Q: What is the target, and which part of it matters here?

A: It is a HicB-like antitoxin domain protein from Paenibacillus. The site lies mostly along β-strands, with neighbouring loops and helices, and mixes hydrophobic, polar and charged side chains.

Q: The target sequence is: MKNELEMLVMFEEDRAEQNVTAYIPYLKLGAHGDTIEEARINAMDLVEIEIENGCLKDVGIQDDARIEILHINSVQLAVMFENEMESVEVTAYIPALRLGVRGNTTEEARALAIELVRIELTKQKAELTEGKVVFDKLRVLTPQ

The starting minibinder, 63 residues long, is: GPKSVTVYMVFKGRKVTARVYDNETGELLKVFPDLSYDEARKRAREFVEENDLKLKGFRLDFE

The two are predicted to dock like this:
């Protein structure tokens, strides 16, 4: 009997180096590649290693990564929230600004993120990353 | 084989400190403090390449 695991992955392009990162919130770990496909393959390898080592169970698998769209000053920005593994704290990452914060709750992290985004948007018309951010799914076969 | 490392990208707002750790010993090998994300990423990658390290992966961390 085969099992297939689906995981959220966030791809980010590095404009300066034309490299791609693939970050997997479920593992709190990411990989690099020269293209999206290479980054995806390398991320798949990370997942397979973690499954083989049983580390997914040890990571306390949390299906808590959450994507929201923030609307601030007529700009729409994706934010990825994650729960910390061993606390009630929540992190918020906004890829378009390469901006991250931590709060004691999702509401606090969101409020802190919004505050910082407003500051950044007033500082000379914040330069949003022209590179793409793509949220996608990785599908990985699990051993029986 | 090459020494295995993990890179922690530690955010404080838009400033990032990259920390490179030896996966076997837990030793902090290098720090690139208070850079933009793109610059911290570049510096960490260059360090990994210049020292023939095996990058296991990177982590995002937040202050």
């Amino acid at each position: 009997m085969k099992n297939e695991l689906e995981m959220l992955v966030m791809f980010e392009e590095d404009r300066a180096e034309q490299n791609v990162t693939a970050y997997i919130p479920y593992l709190k770990l990411g990989a690099h590649g020269d293209t999206i496909e290479e980054a995806r393959i390398n991320a798949m390898d990370l997942v397979e290693i973690e499954i083989e080592n049983g580390c997914l169970k040890d990571v306390g698998i949390q299906d808590d990564a959450r994507i929201e769209i923030l609307h601030i000053n007529s700009v729409q920005l994706a934010v990825m929230f994650e729960n910390e593994m061993e606390s009630v704290e929540v992190t918020a990452y906004i890829p378009a600004l390469r901006l991250g914060v931590r709060g004691n709750t999702t509401e606090e992290a969101r409020a802190l993120a919004i505050e910082l985004v407003r500051i950044e948007l007033t500082k000379q018309k914040a330069e949003l990353t022209e590179g793409k951010v793509v949220f996608d799914k990785l599908r990985v076969l699990t051993p029986q | 084989g090459p020494k295995s490392v993990t890179v922690y990208m530690v955010f404080k707002g838009r400033k990032v400190t990259a920390r490179v750790y030896d996966n076997e010993t837990g030793e902090l090998l290098k720090v690139f403090p208070d850079l933009s994300y793109d610059e911290a990423r570049k510096r960490a990658r260059e360090f990994v390449e210049e020292n023939d390290l095996k990058l296991k992966g990177f982590r995002l961390d937040f202050e």

How are changes to the binder judged?

A: All structures and binding effects are computed, not measured. Each trial is compared with the baseline, the best design so far.

Q: The first trial is Phe62→His, in the binder's fourth strand. The start has no reliable pose, so its contacts are unknown. Is this a predicted gain in binding?

A: No, it is predicted to lose binding. The variant cannot be placed reliably either, so contacts offer no explanation.

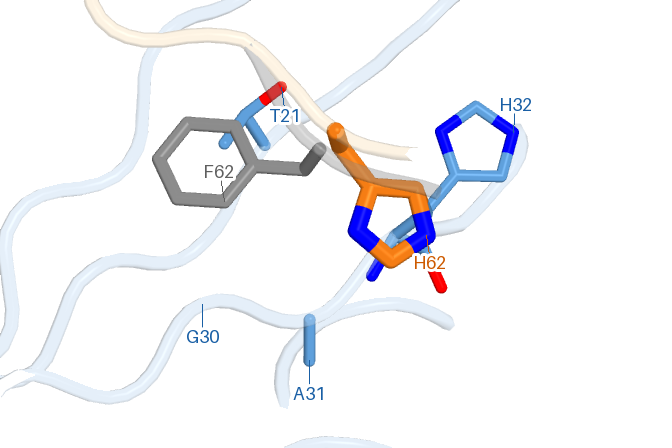
Phe62→His near target Thr21, Gly30 and His32, with the old binder laid onto the new pose, the old side chain gray, the new one orange and target residues blue. Only one of the repeated predictions is pictured each time, with dashes for its possible hydrogen bonds; some don't hold up in repeat predictions, and the text doesn't count them.

Q: Next is Arg59→Glu, on the same strand, again without known contacts. Should the binder stick better?

A: Yes, predicted binding improves, and this becomes the baseline. A pose emerges, but Glu59 only grazes target Lys28 and Leu29, too little to explain the gain.

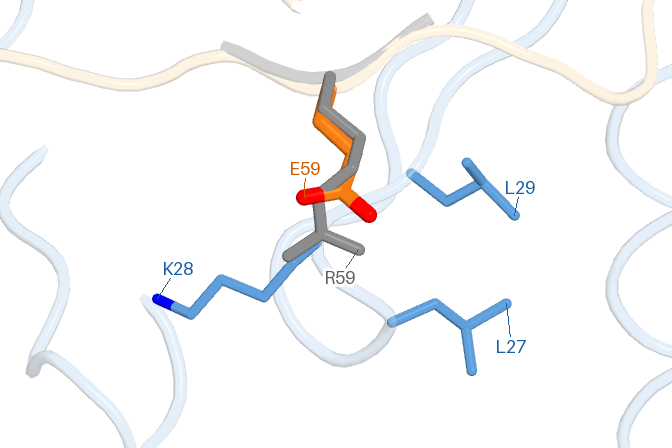
Arg59→Glu beside target Leu27, Lys28 and Leu29.

Q: Binder loop residue Arg14 rests on target Leu99, salt-bridges Glu120 and hydrogen-bonds to Leu97's backbone. In the binder's helix, Arg41 touches target Asn19 and Thr21, near Arg98. Is Arg14→Ile + Arg41→Met expected to retain, exceed or fall short of baseline binding?

A: It exceeds it in the prediction, and both changes are kept. Ile14 lies against target Leu99 and Glu120, and Met41 against target His32. Hydrophobic packing and less repulsion from target Arg98 may both help, but their effects cannot be separated.

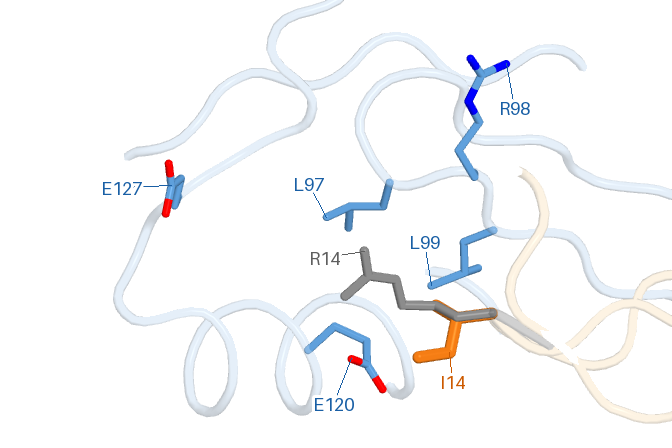
Arg14→Ile with target Leu97, Leu99 and Glu120.

Q: Lys12, in the binder's first strand, brushes target Gly100, while the helix's Tyr37 leans on target Arg98. Would ordering Lys12→Arg + Tyr37→Lys give me a better binder?

A: Yes, a better one by prediction, and the new baseline. Arg12 remains peripheral. Lys37 salt-bridges target Glu12 and hydrogen-bonds to target Thr21, while binder Asp38 gains contacts with target Asp14 and Asn19. This polar network plausibly outweighs having lysine near the target's positive Arg98.

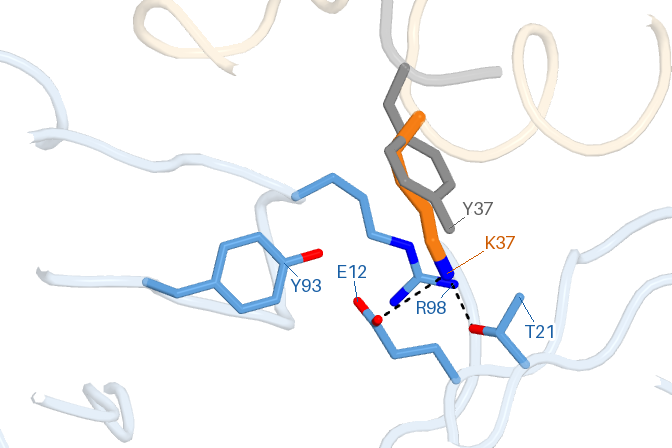
Tyr37→Lys among target Glu12, Thr21 and Arg98.

Q: Binder Asp38 also salt-bridges target Arg98. Phe58, in the binder's fourth strand, covers target Thr21, Tyr23, Gly30 and Ala31, pairing backbones with Gly30. How would you rate Asp38→Gln + Phe58→Trp?

A: Most likely harmful, with a large predicted loss. Trp58 keeps those contacts, but Gln38 loses the salt bridge, and binder Lys37 and Met41 lose packing against target Thr21. Either the missing charge or the bulkier ring could unsettle the helix.

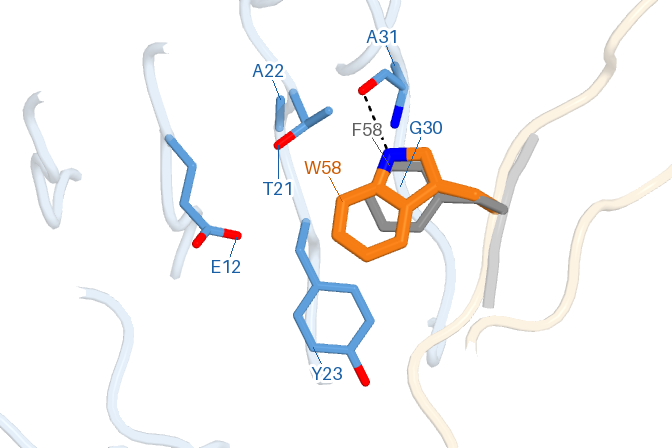
Phe58→Trp with target Thr21, Tyr23, Gly30 and Ala31.

Q: Binder Lys42 skims target Asn19, binder Phe58 covers the patch just described, and binder Asp61 salt-bridges target Arg102 near Glu84. Does Lys42→Tyr + Phe58→Gln + Asp61→Tyr leave predicted binding better or worse?

A: Far worse in the prediction, with no dependable pose. Removing the ring at 58 or the salt bridge could be responsible, though no change is isolated.

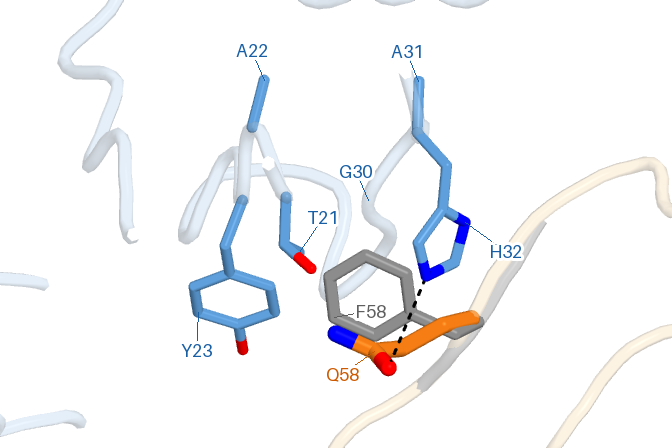
Phe58→Gln near target Thr21, Tyr23 and Gly30.

Q: Binder Lys42 and Phe58 therefore sit as before, with Glu59 just reaching target Lys28 and Leu29. Should Lys42→Arg + Phe58→Tyr + Glu59→Arg count as a gain?

A: Yes, it gains predicted binding, and all three carry forward. Arg42 forms a salt bridge with target Asp14. Tyr58 preserves the ring's packing and adds a hydrogen bond to target Thr21, and Arg59 settles against target Leu29. The new polar links are plausible contributors, and position 59 evidently need not be acidic.

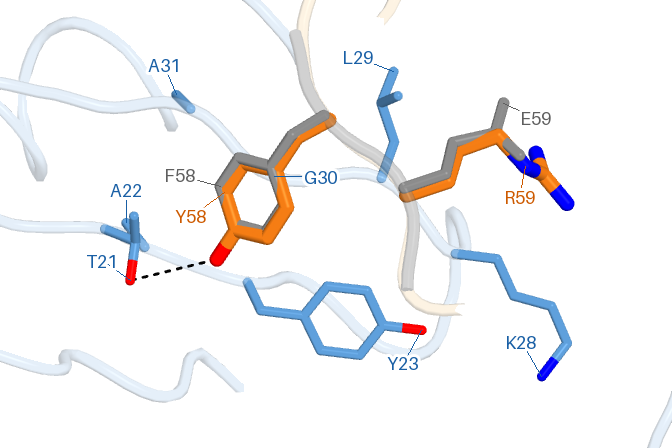
Phe58→Tyr + Glu59→Arg with target Thr21, Tyr23, Leu29 and Gly30.

Q: Arg45, in the binder's helix, hydrogen-bonds to target Gln18, Asn19 and Gly33, lies on His32 and salt-bridges Asp34. Binder Tyr58 holds the patch around target Thr21. Should Arg45→Gln + Tyr58→Asn make the binder stick better?

A: No, modelled binding becomes much worse. Gln45 makes only glancing contacts. Asn58 keeps the backbone bond to target Gly30 and meets His32, but loses the ring's contacts. Both shorter side chains probably fail to reach their former partners.

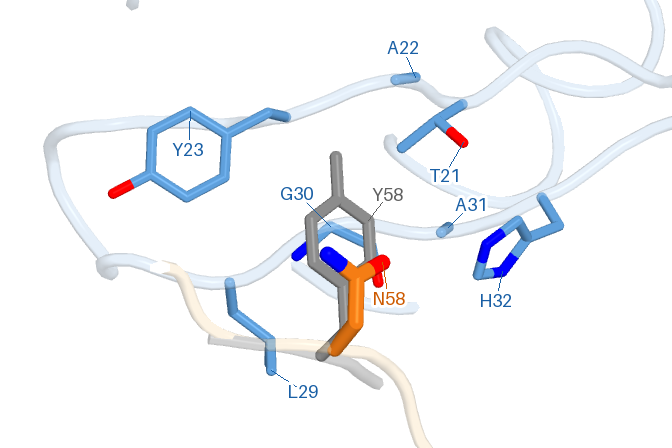
Tyr58→Asn with target Thr21, Tyr23, Gly30 and His32.

Q: Binder Lys37 links target Glu12 and Thr21 and lies against Arg98. Should Lys37→Phe match, exceed or fall short of the baseline?

A: It falls far short in predicted binding. Phe37 touches only target Arg98, as tyrosine did, and binder Asp38 and Met41 also lose contacts. This single change suggests that lysine's charge and hydrogen bonding secure the helix in a way a ring cannot.

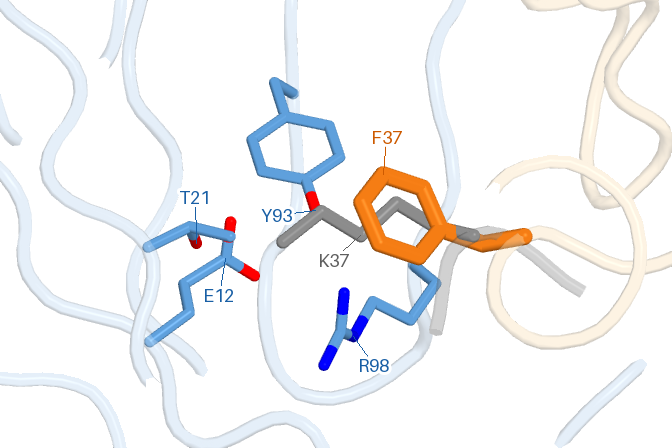
Lys37→Phe among target Glu12, Thr21 and Arg98.

Q: Binder Arg12 hardly reaches target Gly100, while binder Met41 nestles against target Thr21 and His32. Would Arg12→Asn + Met41→Glu be a better binder to order?

A: No, it is predicted to be a much worse one. Asn12 stays marginal. Glu41 hydrogen-bonds to target Asn19 but gives up the packing and sits near the target's negative Asp14. Lost packing and repulsion are the likelier causes, although position 12 changes too.

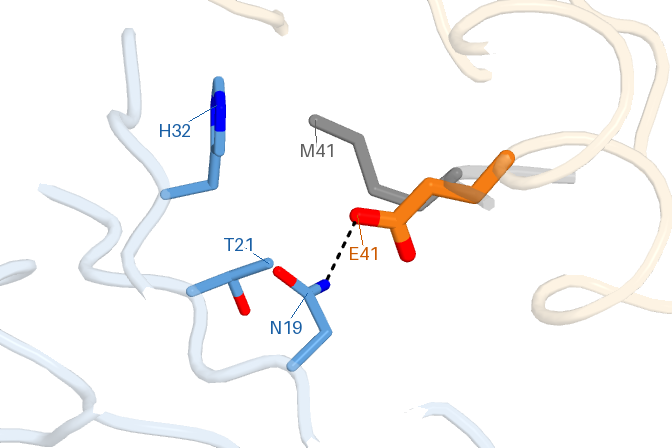
Met41→Glu beside target Asn19, Thr21 and His32.

Q: How do you rate Arg12→Leu + Arg59→Gln + Glu63→Lys? Arg12 and the terminal Glu63 just brush target Gly100 and Arg102, respectively, and Arg59 rests on target Leu29.

A: Harmful, most likely, and by a wide computed margin. Gln59 loosens its contact with target Leu29, while Leu12 and Lys63 stay at the fringe. Such small differences do not explain so large a drop.

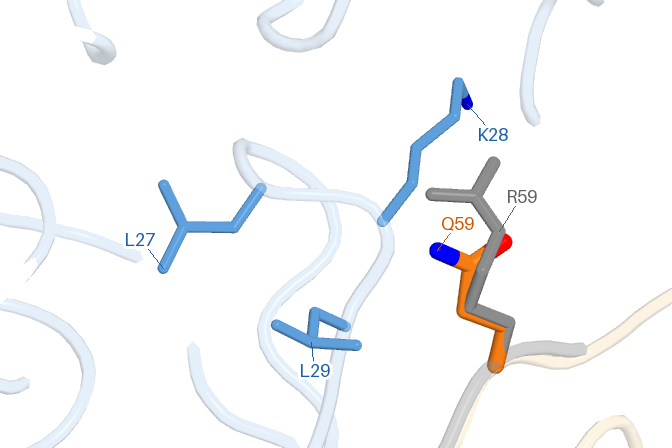
Arg59→Gln beside target Leu27, Lys28 and Leu29.

Q: Binder Ile14 lies against target Leu99 and Glu120, and binder Arg42 pairs with target Asp14. Is binding expected to be better or worse with Ile14→Arg + Arg42→Lys?

A: Much worse, the prediction says, and the binder cannot be placed with confidence. Losing those contacts may matter, but an earlier baseline has a pose with both Arg14 and Lys42, so the effect seems to depend on context.

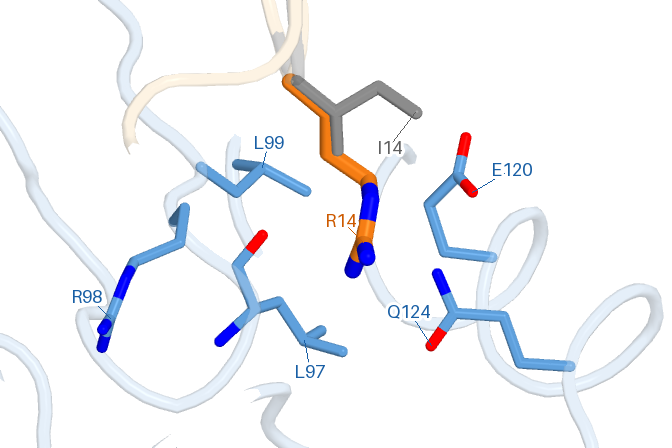
Ile14→Arg, overlaid on the baseline's pose, with target Leu97, Leu99 and Glu120.

Q: Binder Phe62 now sits among target Thr91, Tyr93, Gly100 and Val101, with a backbone hydrogen bond to Arg102. Is Phe62→Leu a predicted gain?

A: No, it loses heavily in computed binding and has no trustworthy pose. Since histidine also fares worse here, this patch probably prefers a large, nonpolar ring.

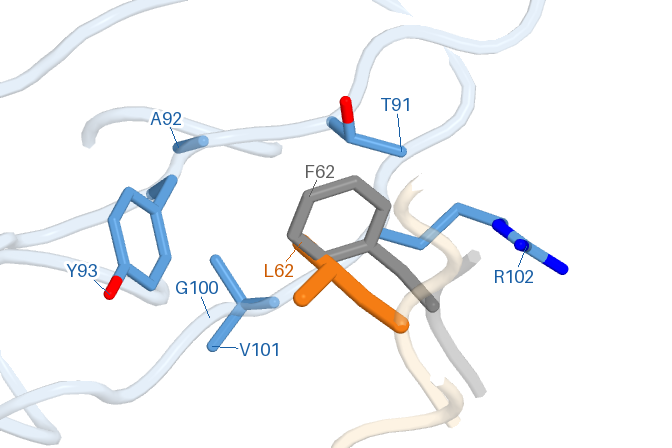
Phe62→Leu with target Thr91, Tyr93, Gly100 and Val101.

Q: Binder Arg42 and Arg45 salt-bridge target Asp14 and Asp34, respectively, and Arg45 adds its hydrogen bonds. Should Arg42→Tyr + Arg45→Met stick better?

A: No, predicted binding is far worse. Tyr42 only grazes target Asn19, and Met45 keeps just the packing against target His32. Losing the salt bridges and hydrogen bonds is the likely cost, though each arginine's share is unknown.

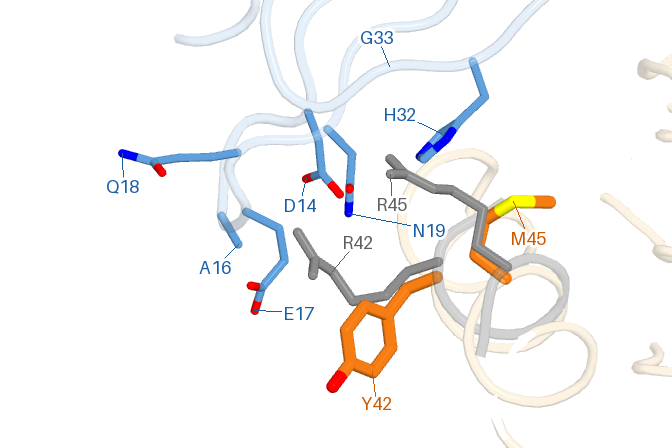
Arg42→Tyr + Arg45→Met near target Asp14, Asn19 and His32.

Q: Leu55, in a binder loop, touches target His32. Is Leu55→Ile expected to retain, exceed or fall short of baseline binding?

A: It falls short by a large predicted margin. Ile55 still meets target His32, but binder Lys56 loses its salt bridge to target Glu50, and binder Tyr58 loses its hydrogen bond to target Thr21 and its packing against Tyr23. Isoleucine branches closer to the backbone, which may shift the adjoining strand.

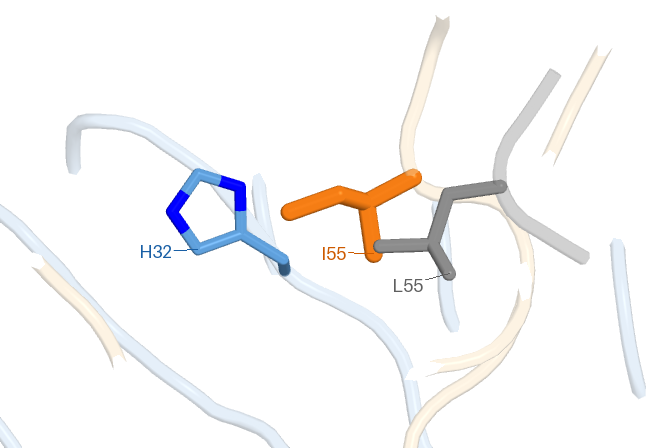
Leu55→Ile beside target His32.

Q: Binder Phe11 lies on target Tyr93, Arg98 and Gly100, while binder Lys37 and Asp38 pair with target Glu12 and Arg98. Would ordering Phe11→Tyr + Lys37→Phe + Asp38→Pro give me a better binder?

A: No, a far worse one is predicted, without a reliable pose. Lys37→Phe is already costly alone, and proline removes a charge and may distort the helix. Tyr11 cannot be judged separately.

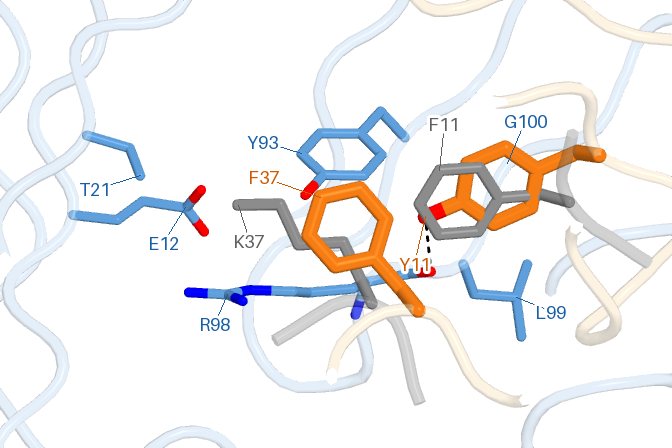
Phe11→Tyr + Lys37→Phe with target Glu12, Thr21, Tyr93 and Arg98.

Q: Which design is best overall?

A: The one from the seventh trial, predicted to bind far better than the start, with a confidently modelled interface. It carries Lys12→Arg + Arg14→Ile + Tyr37→Lys + Arg41→Met + Lys42→Arg + Phe58→Tyr, with position 59 back to arginine.

Its sequence is: GPKSVTVYMVFRGIKVTARVYDNETGELLKVFPDLSKDEAMRRAREFVEENDLKLKGYRLDFE

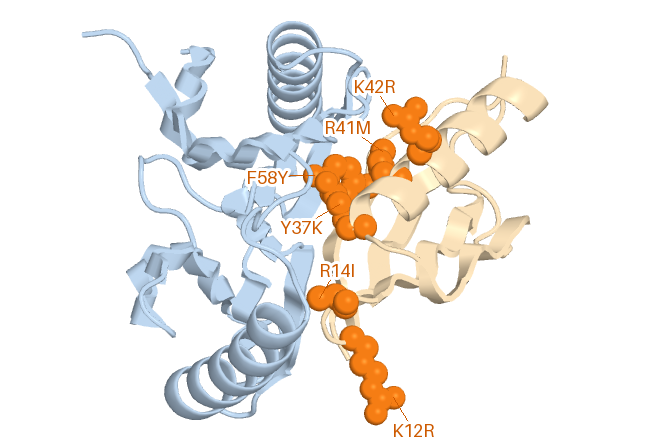
The whole final complex, with the target pale blue, the binder pale orange and side chains that differ from the start as orange spheres.

Q: What does this target want from a binder?

A: The predictions favor a strand that pairs with the backbone of target Gly30 and presents two aromatic rings: Tyr58 over target Thr21 and Tyr23, and Phe62 against target Tyr93 and Val101. Binder Phe11, Ile14, Met41 and Leu55 supply further nonpolar packing.

Along the helix, they favor complementary charges, with binder Lys37, Arg42 and Arg45 facing target Glu12, Asp14 and Asp34, and binder Asp38 facing target Arg98.

Single changes give the clearest predicted warnings for the binder: avoid a ring at 37, leucine or histidine at 62, and isoleucine at 55. Combined changes argue, less specifically, against an acid at 41, a small polar residue at 58, and removing the helix's salt bridges.